Redesigning a minibinder for a CBS domain-containing protein

The target was a CBS domain-containing protein from Conexibacter.

Target sequence: MGILTHVPVLRADRPLREAVEALRQVDVPALPVADEHGRFRGIFGEREFIAAIFPGYLGELRFAGFLPRSLDVAIERRSGCLAQPLLDFANREPIAVTEGFSDAELAETFLHHRVLIIPVLDPEHRVTGVITRRTFFEIVSGRLPEV

Starting binder: SSEYEASPELRKALKKAVDKVEDDESLTFKQKDEQIEIIVKMLRASPEEKKEYLEALRKLNPELYDDLKYYVEKEAQ

A model of the two together, with the target as the first chain:
């Protein structure tokens, strides 16, 4: 089992809708985002989607009594974001590793940063794939002596 | 802290400001989020913080700055 999962790389300048559609078709919780030159710009996944529809200030609006009454209304108000550039909604400061990474580096990253995927970058800062926490678990647990 | 609370007049002005931003089709959702985050922070900000948030809003939306300036200054007295 290889440690790298090859996934679609999303374009930062394309509509958010395309990223949502791509995310629905894959078994990973997030996808890497790159610019038109293929250079890594961030991650867009389930968390970023939820934040796009339910922005962080929503709790303060609810507490203040400013919020609409139903989830359907909140979703309807935000649906226009699907036409806007993906980069506006991406996590632009994700944790990533470069080729040549070690198992210890991966373990530390998953444990300390509590991430579900780690993009892998080549020397040109391009995405070569991702490492999922699930795949890392499968590889490491498969190396253990019989328990 | 919970020790600071916007006056009823400022709260009403802040609510109107949020509605204006949400209804402004010339703004991207990123722009709306940025402005609304500033507006809601003013609800429980200290007088000094309210002035700082108002100045930050000035750069993003001069109309809202004008709408809120009177109420923010009134609370500073």

Every structure and binding outcome here was predicted by computation, and none was measured.

The first design made the substitution E22Y in the binder's first helix, where the glutamate had formed a salt bridge with the target's R77. Against the target, E22Y was a predicted improvement on the starting binder and became the incumbent, the best design so far. The tyrosine packed against R77 and also reached the target's L61. A broad ring can lie along an arginine and cover nearby hydrophobic surface, which may have been worth more than the charge pair.

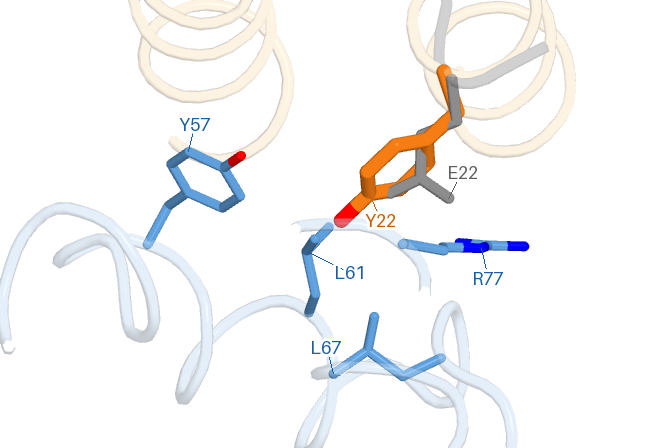
E22Y near the target's Y57, L61, L67 and R77, with the old side chain in gray, the new one in orange and target residues in blue. Dashes in these pictures mark polar contacts in a single prediction; some don't hold up in repeat predictions, and the text doesn't count them.

The second design combined R11V and F29D. The binder's R11 had hydrogen-bonded to the backbone of target A64 and rested against A64 and F66. F29, in the second helix, had nestled among the target's R77, R78, G80, C81, Q84 and F89, with a backbone hydrogen bond to Q84. Compared with the incumbent, the pair produced far looser predicted binding. The binder could not be placed reliably, so neither substitution could be singled out.

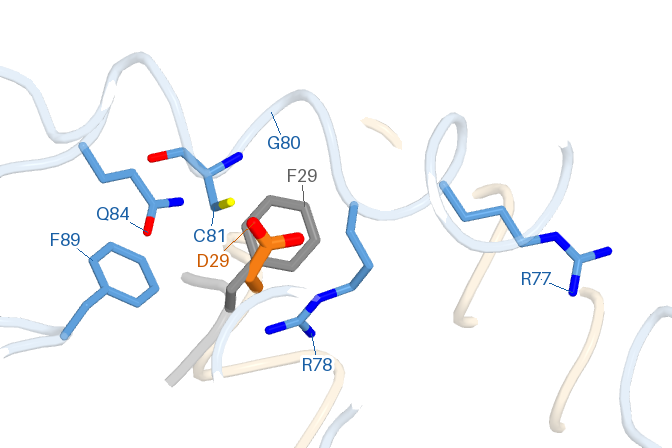
F29D with the target's R77, R78, G80, C81, Q84 and F89.

R11A changed that same arginine on its own. In this variant, predicted recognition of the target was poorer than in the incumbent. The alanine only grazed target F66 and made no hydrogen bond to A64. Arginine's length and hydrogen-bonding tip probably both helped hold this part of the target.

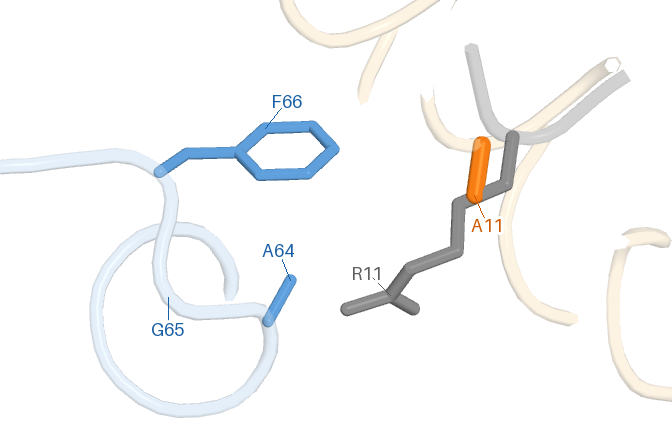
R11A beside the target's A64, G65 and F66.

Next came K15E with R44Y. The binder's K15 had lain against target F66, while R44, on the second helix, had only brushed E60 and F63. Together the substitutions weakened predicted binding. E15 still met F66, and Y44 skimmed E60, F63 and A64. Elsewhere, binder Y22 gained target L67 and binder E37 lost target Y57. Both substitutions removed positive charge, possibly unhelpful near the target's acidic E60, but their effects could not be separated.

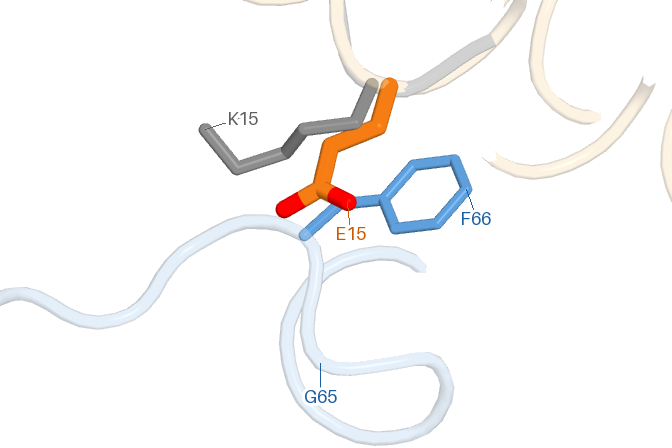
K15E beside the target's G65 and F66.

Another design paired K15R, at the lysine on target F66, with F29D, at the ring lodged around target R78 and C81. The result was a predicted regression from the incumbent. R15 kept F66 and added a hydrogen bond to the backbone of target G65, but D29 touched only R78, and the binder's K30 drew away from target D88 and R92. The lost aromatic packing was the likelier cause, though it was not isolated.

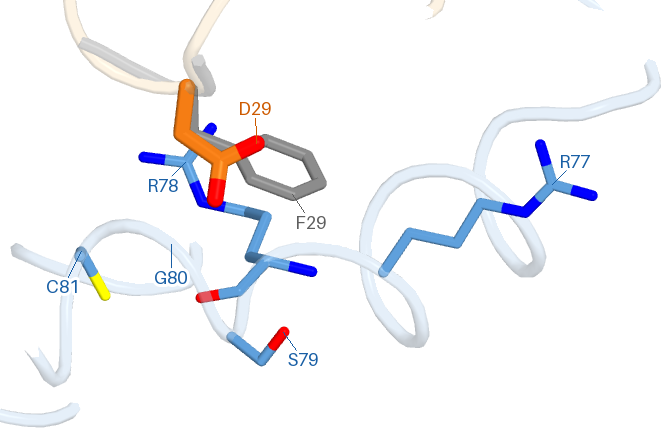
F29D with the target's R77, R78, S79, G80 and C81, the old binder overlaid on the new pose.

K15Y then replaced the lysine on target F66 with an aromatic residue. It produced roughly equivalent predicted binding, and the incumbent stayed. Y15 lay against target L61 and A64, while binder D19 took up F66. The binder also lost R11's hydrogen bond to A64, L14's contact with F66 and Y22's with L61. Gains and losses apparently cancelled.

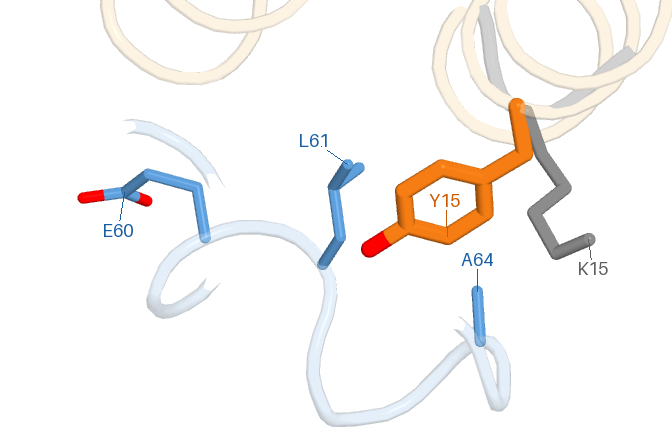
K15Y with the target's E60, L61 and A64, the old binder overlaid on the new pose.

F29M and I36K both altered the second helix. F29 had filled the patch around target R78 and C81, and I36 had sat against target Y57 and L61. Predicted recognition was poorer in this variant, and no dependable pose emerged. A charge on the hydrophobic Y57 and L61 surface could have been costly, as could the loss of the ring.

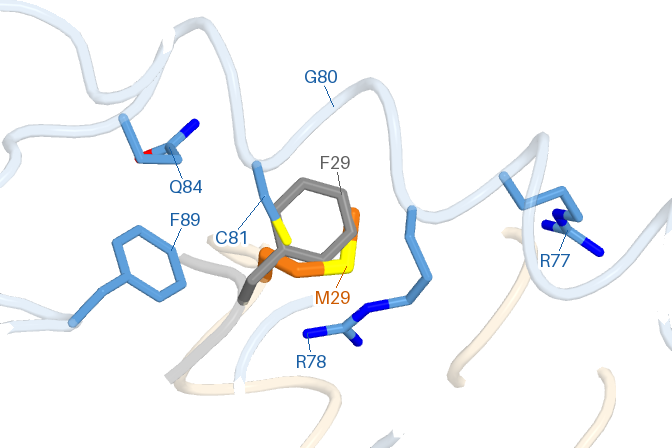
F29M with the target's R77, R78, G80, C81, Q84 and F89.

I36L swapped the isoleucine on target Y57 and L61 for its isomer. It strengthened predicted binding and joined E22Y in the new incumbent. L36 touched only Y57, binder V40 gained a contact with that same tyrosine, and F29 lost its backbone hydrogen bond to target Q84. These shifts did not clearly explain the gain. Leucine suits a helix better than β-branched isoleucine does, which may have contributed.

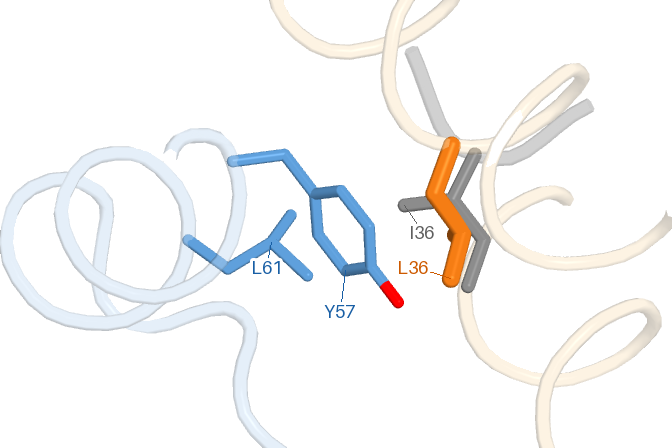
I36L beside the target's Y57 and L61.

The following design combined R11V with V40K. R11 had bonded to the backbone of target A64 and touched F66, and V40 had pressed against target Y57, E60 and L61. This was a large predicted regression from the incumbent, with no trustworthy pose. Valine could not supply arginine's hydrogen bond, and lysine may have been too long and polar for position 40 despite the nearby E60. Either could have been responsible.

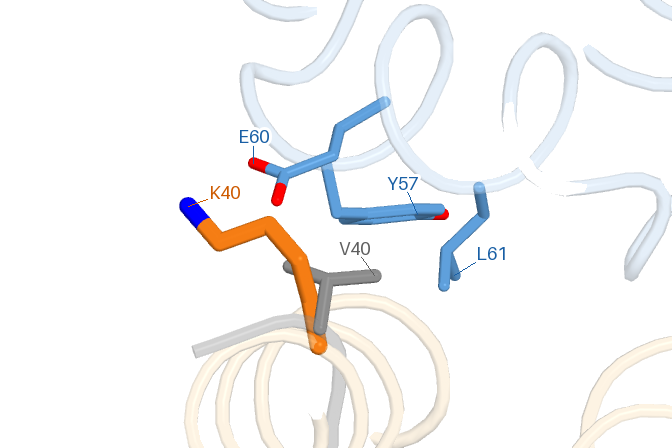
V40K with the target's Y57, E60 and L61.

L14K replaced a first-helix leucine that had rested on target F66. It produced much looser predicted binding than the incumbent. K14 still touched F66, and the binder even gained contacts: Y22 met target R77, D23 formed a salt bridge with it, and F29 recovered its bond to Q84. The contacts therefore did not account for the drop. Perhaps the charge was partly buried, or the leucine had supported the binder's own fold.

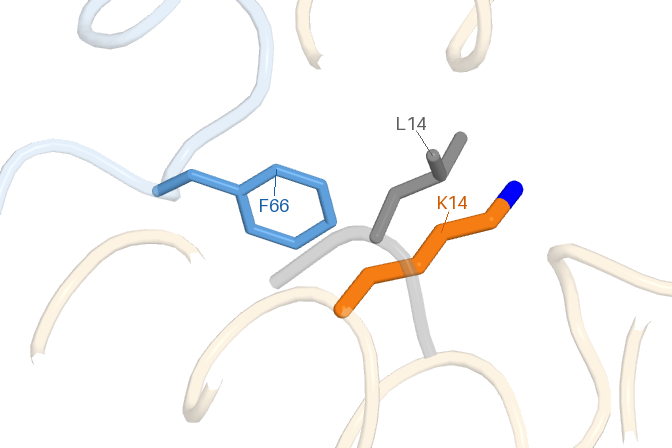
L14K beside the target's F66.

D33S and V40A shortened two side chains on the second helix. D33 had touched and hydrogen-bonded to target Y57 and formed a salt bridge with R78, while V40 had contacted target Y57, E60 and L61. Predicted recognition improved over the incumbent, and both substitutions were carried forward. S33 hydrogen-bonded to R78, and A40 kept Y57 and L61. Binder L36 regained L61 and Y22 met R77, while F29 left target F89 and K30 left D88 and the like-charged R92. Smaller side chains may have let the helix settle more comfortably, though neither could be credited alone.

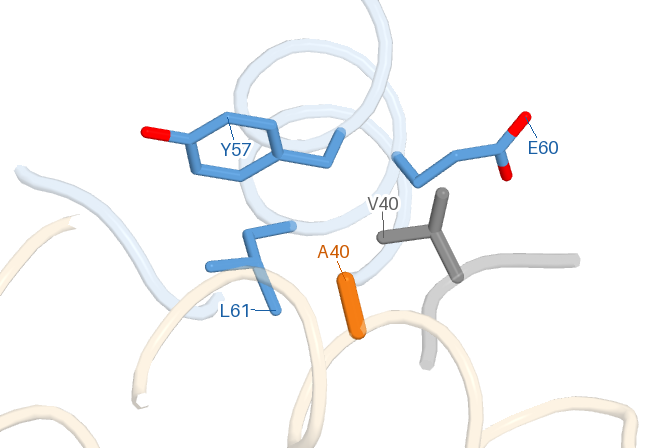
V40A with the target's Y57, E60 and L61.

Y22E put the original glutamate back in place of the tyrosine lying along target R77. It weakened predicted binding. E22 restored the salt bridge and touched target L67, and binder V18 picked up F66. Tyrosine had now beaten glutamate in two backgrounds, suggesting that packing against this arginine mattered more than pairing with its charge.

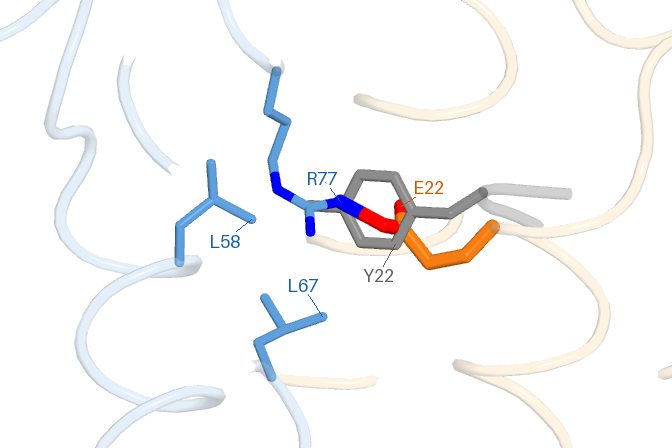
Y22E with the target's L58, L67 and R77.

E37V changed a second-helix glutamate that had leaned on target Y57. It was a predicted regression from the incumbent. Valine touched the same tyrosine, so the contacts offered no explanation, although its lower helix propensity might have mattered.

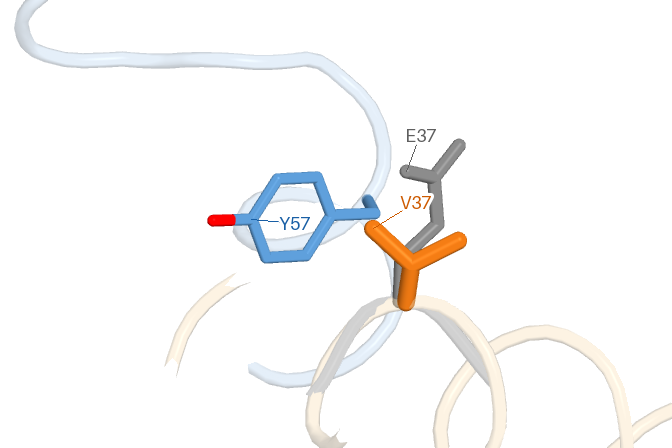
E37V beside the target's Y57.

L14I exchanged the leucine on target F66 for an equally hydrophobic residue. It produced looser predicted binding than the incumbent. I14 kept F66, but binder L36 lost target L61. Since both lysine and isoleucine fell short here, the position seemed to need leucine's shape as well as its hydrophobicity.

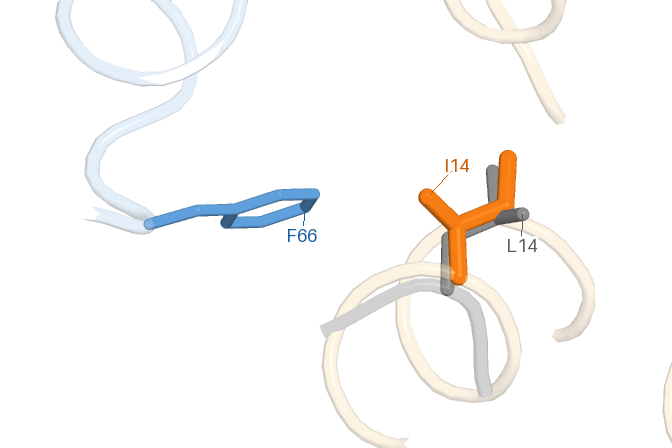
L14I beside the target's F66.

I39L altered a second-helix residue that had made only glancing contact with target L61. Predicted recognition was about equal to that of the incumbent, which was retained. L39 had no lasting contact with the target, while binder Y22 picked up target L67. Position 39 probably lay too far toward the edge of the interface for so mild a change to matter.

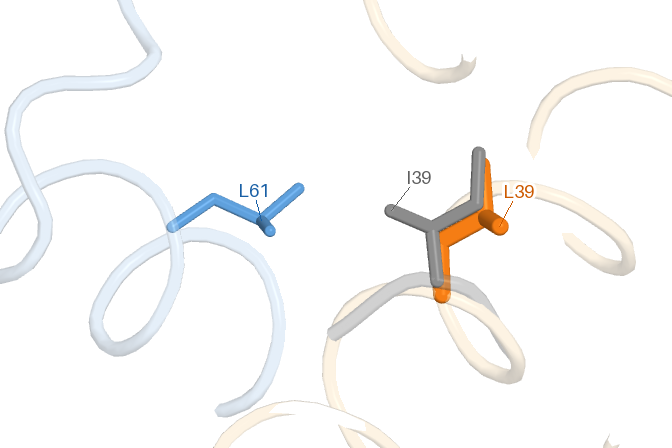
I39L near the target's L61.

K15R and F29D were then tried on the updated incumbent, where K15 had rested on target F66 and F29 on target R78, G80, C81 and Q84. The pair greatly weakened predicted binding. R15 stayed on F66, and D29 formed a salt bridge with R78 and touched G80 and C81. Binder Y22 also gained target L67, and S33 touched and hydrogen-bonded to Y57. The new polar contacts apparently could not replace the ring, though a cost from K15R could not be excluded.

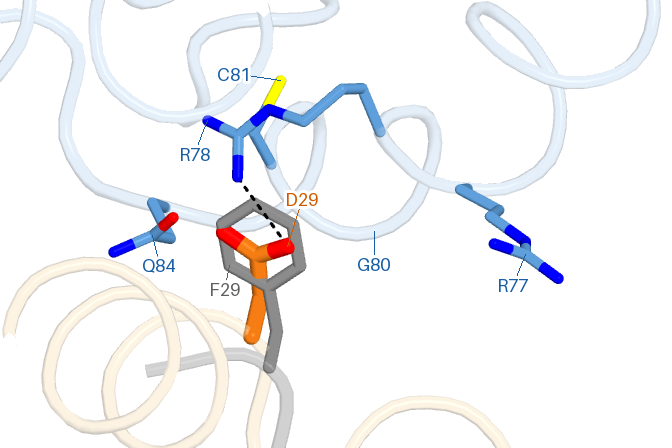
F29D with the target's R77, R78, G80, C81 and Q84.

The best design overall carried E22Y, D33S, I36L and V40A. It was predicted to bind far better than the starting binder, and its modelled interface was confident.

Final binder: SSEYEASPELRKALKKAVDKVYDDESLTFKQKSEQLEIIAKMLRASPEEKKEYLEALRKLNPELYDDLKYYVEKEAQ

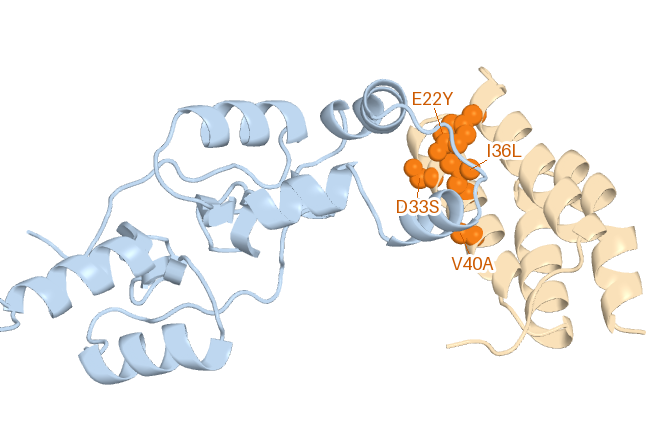
The final complex, with the target in pale blue, the binder in pale orange and side chains that differ from the start as orange spheres.

The predictions favored a binder that covered three neighboring parts of this target. At the F66 loop, they preferred a long hydrogen-bond donor at binder position 11 to reach the backbone of target A64, and leucine at 14. Binder K15 and L43 also lay on F66, with tyrosine tolerated at 15. On the helical face bearing target Y57 and L61, they favored leucine at 36, glutamate over valine at 37 and alanine at 40, the last tested only alongside serine at 33. Binder V18 added packing on L61, and R44 paired with target E60. Around target R77, R78 and C81, the preferred design had aromatic rings at 22 and 29, with S33 hydrogen-bonding to R78.

The predictions argued against shortening R11, putting lysine or isoleucine at 14, and trading a ring for an acid to pair with the target's arginines. Every design that replaced F29 or put lysine at 36 or 40 also fared worse, although each carried a second substitution. Overall, well-fitted packing tended to serve predicted binding better than added salt bridges did.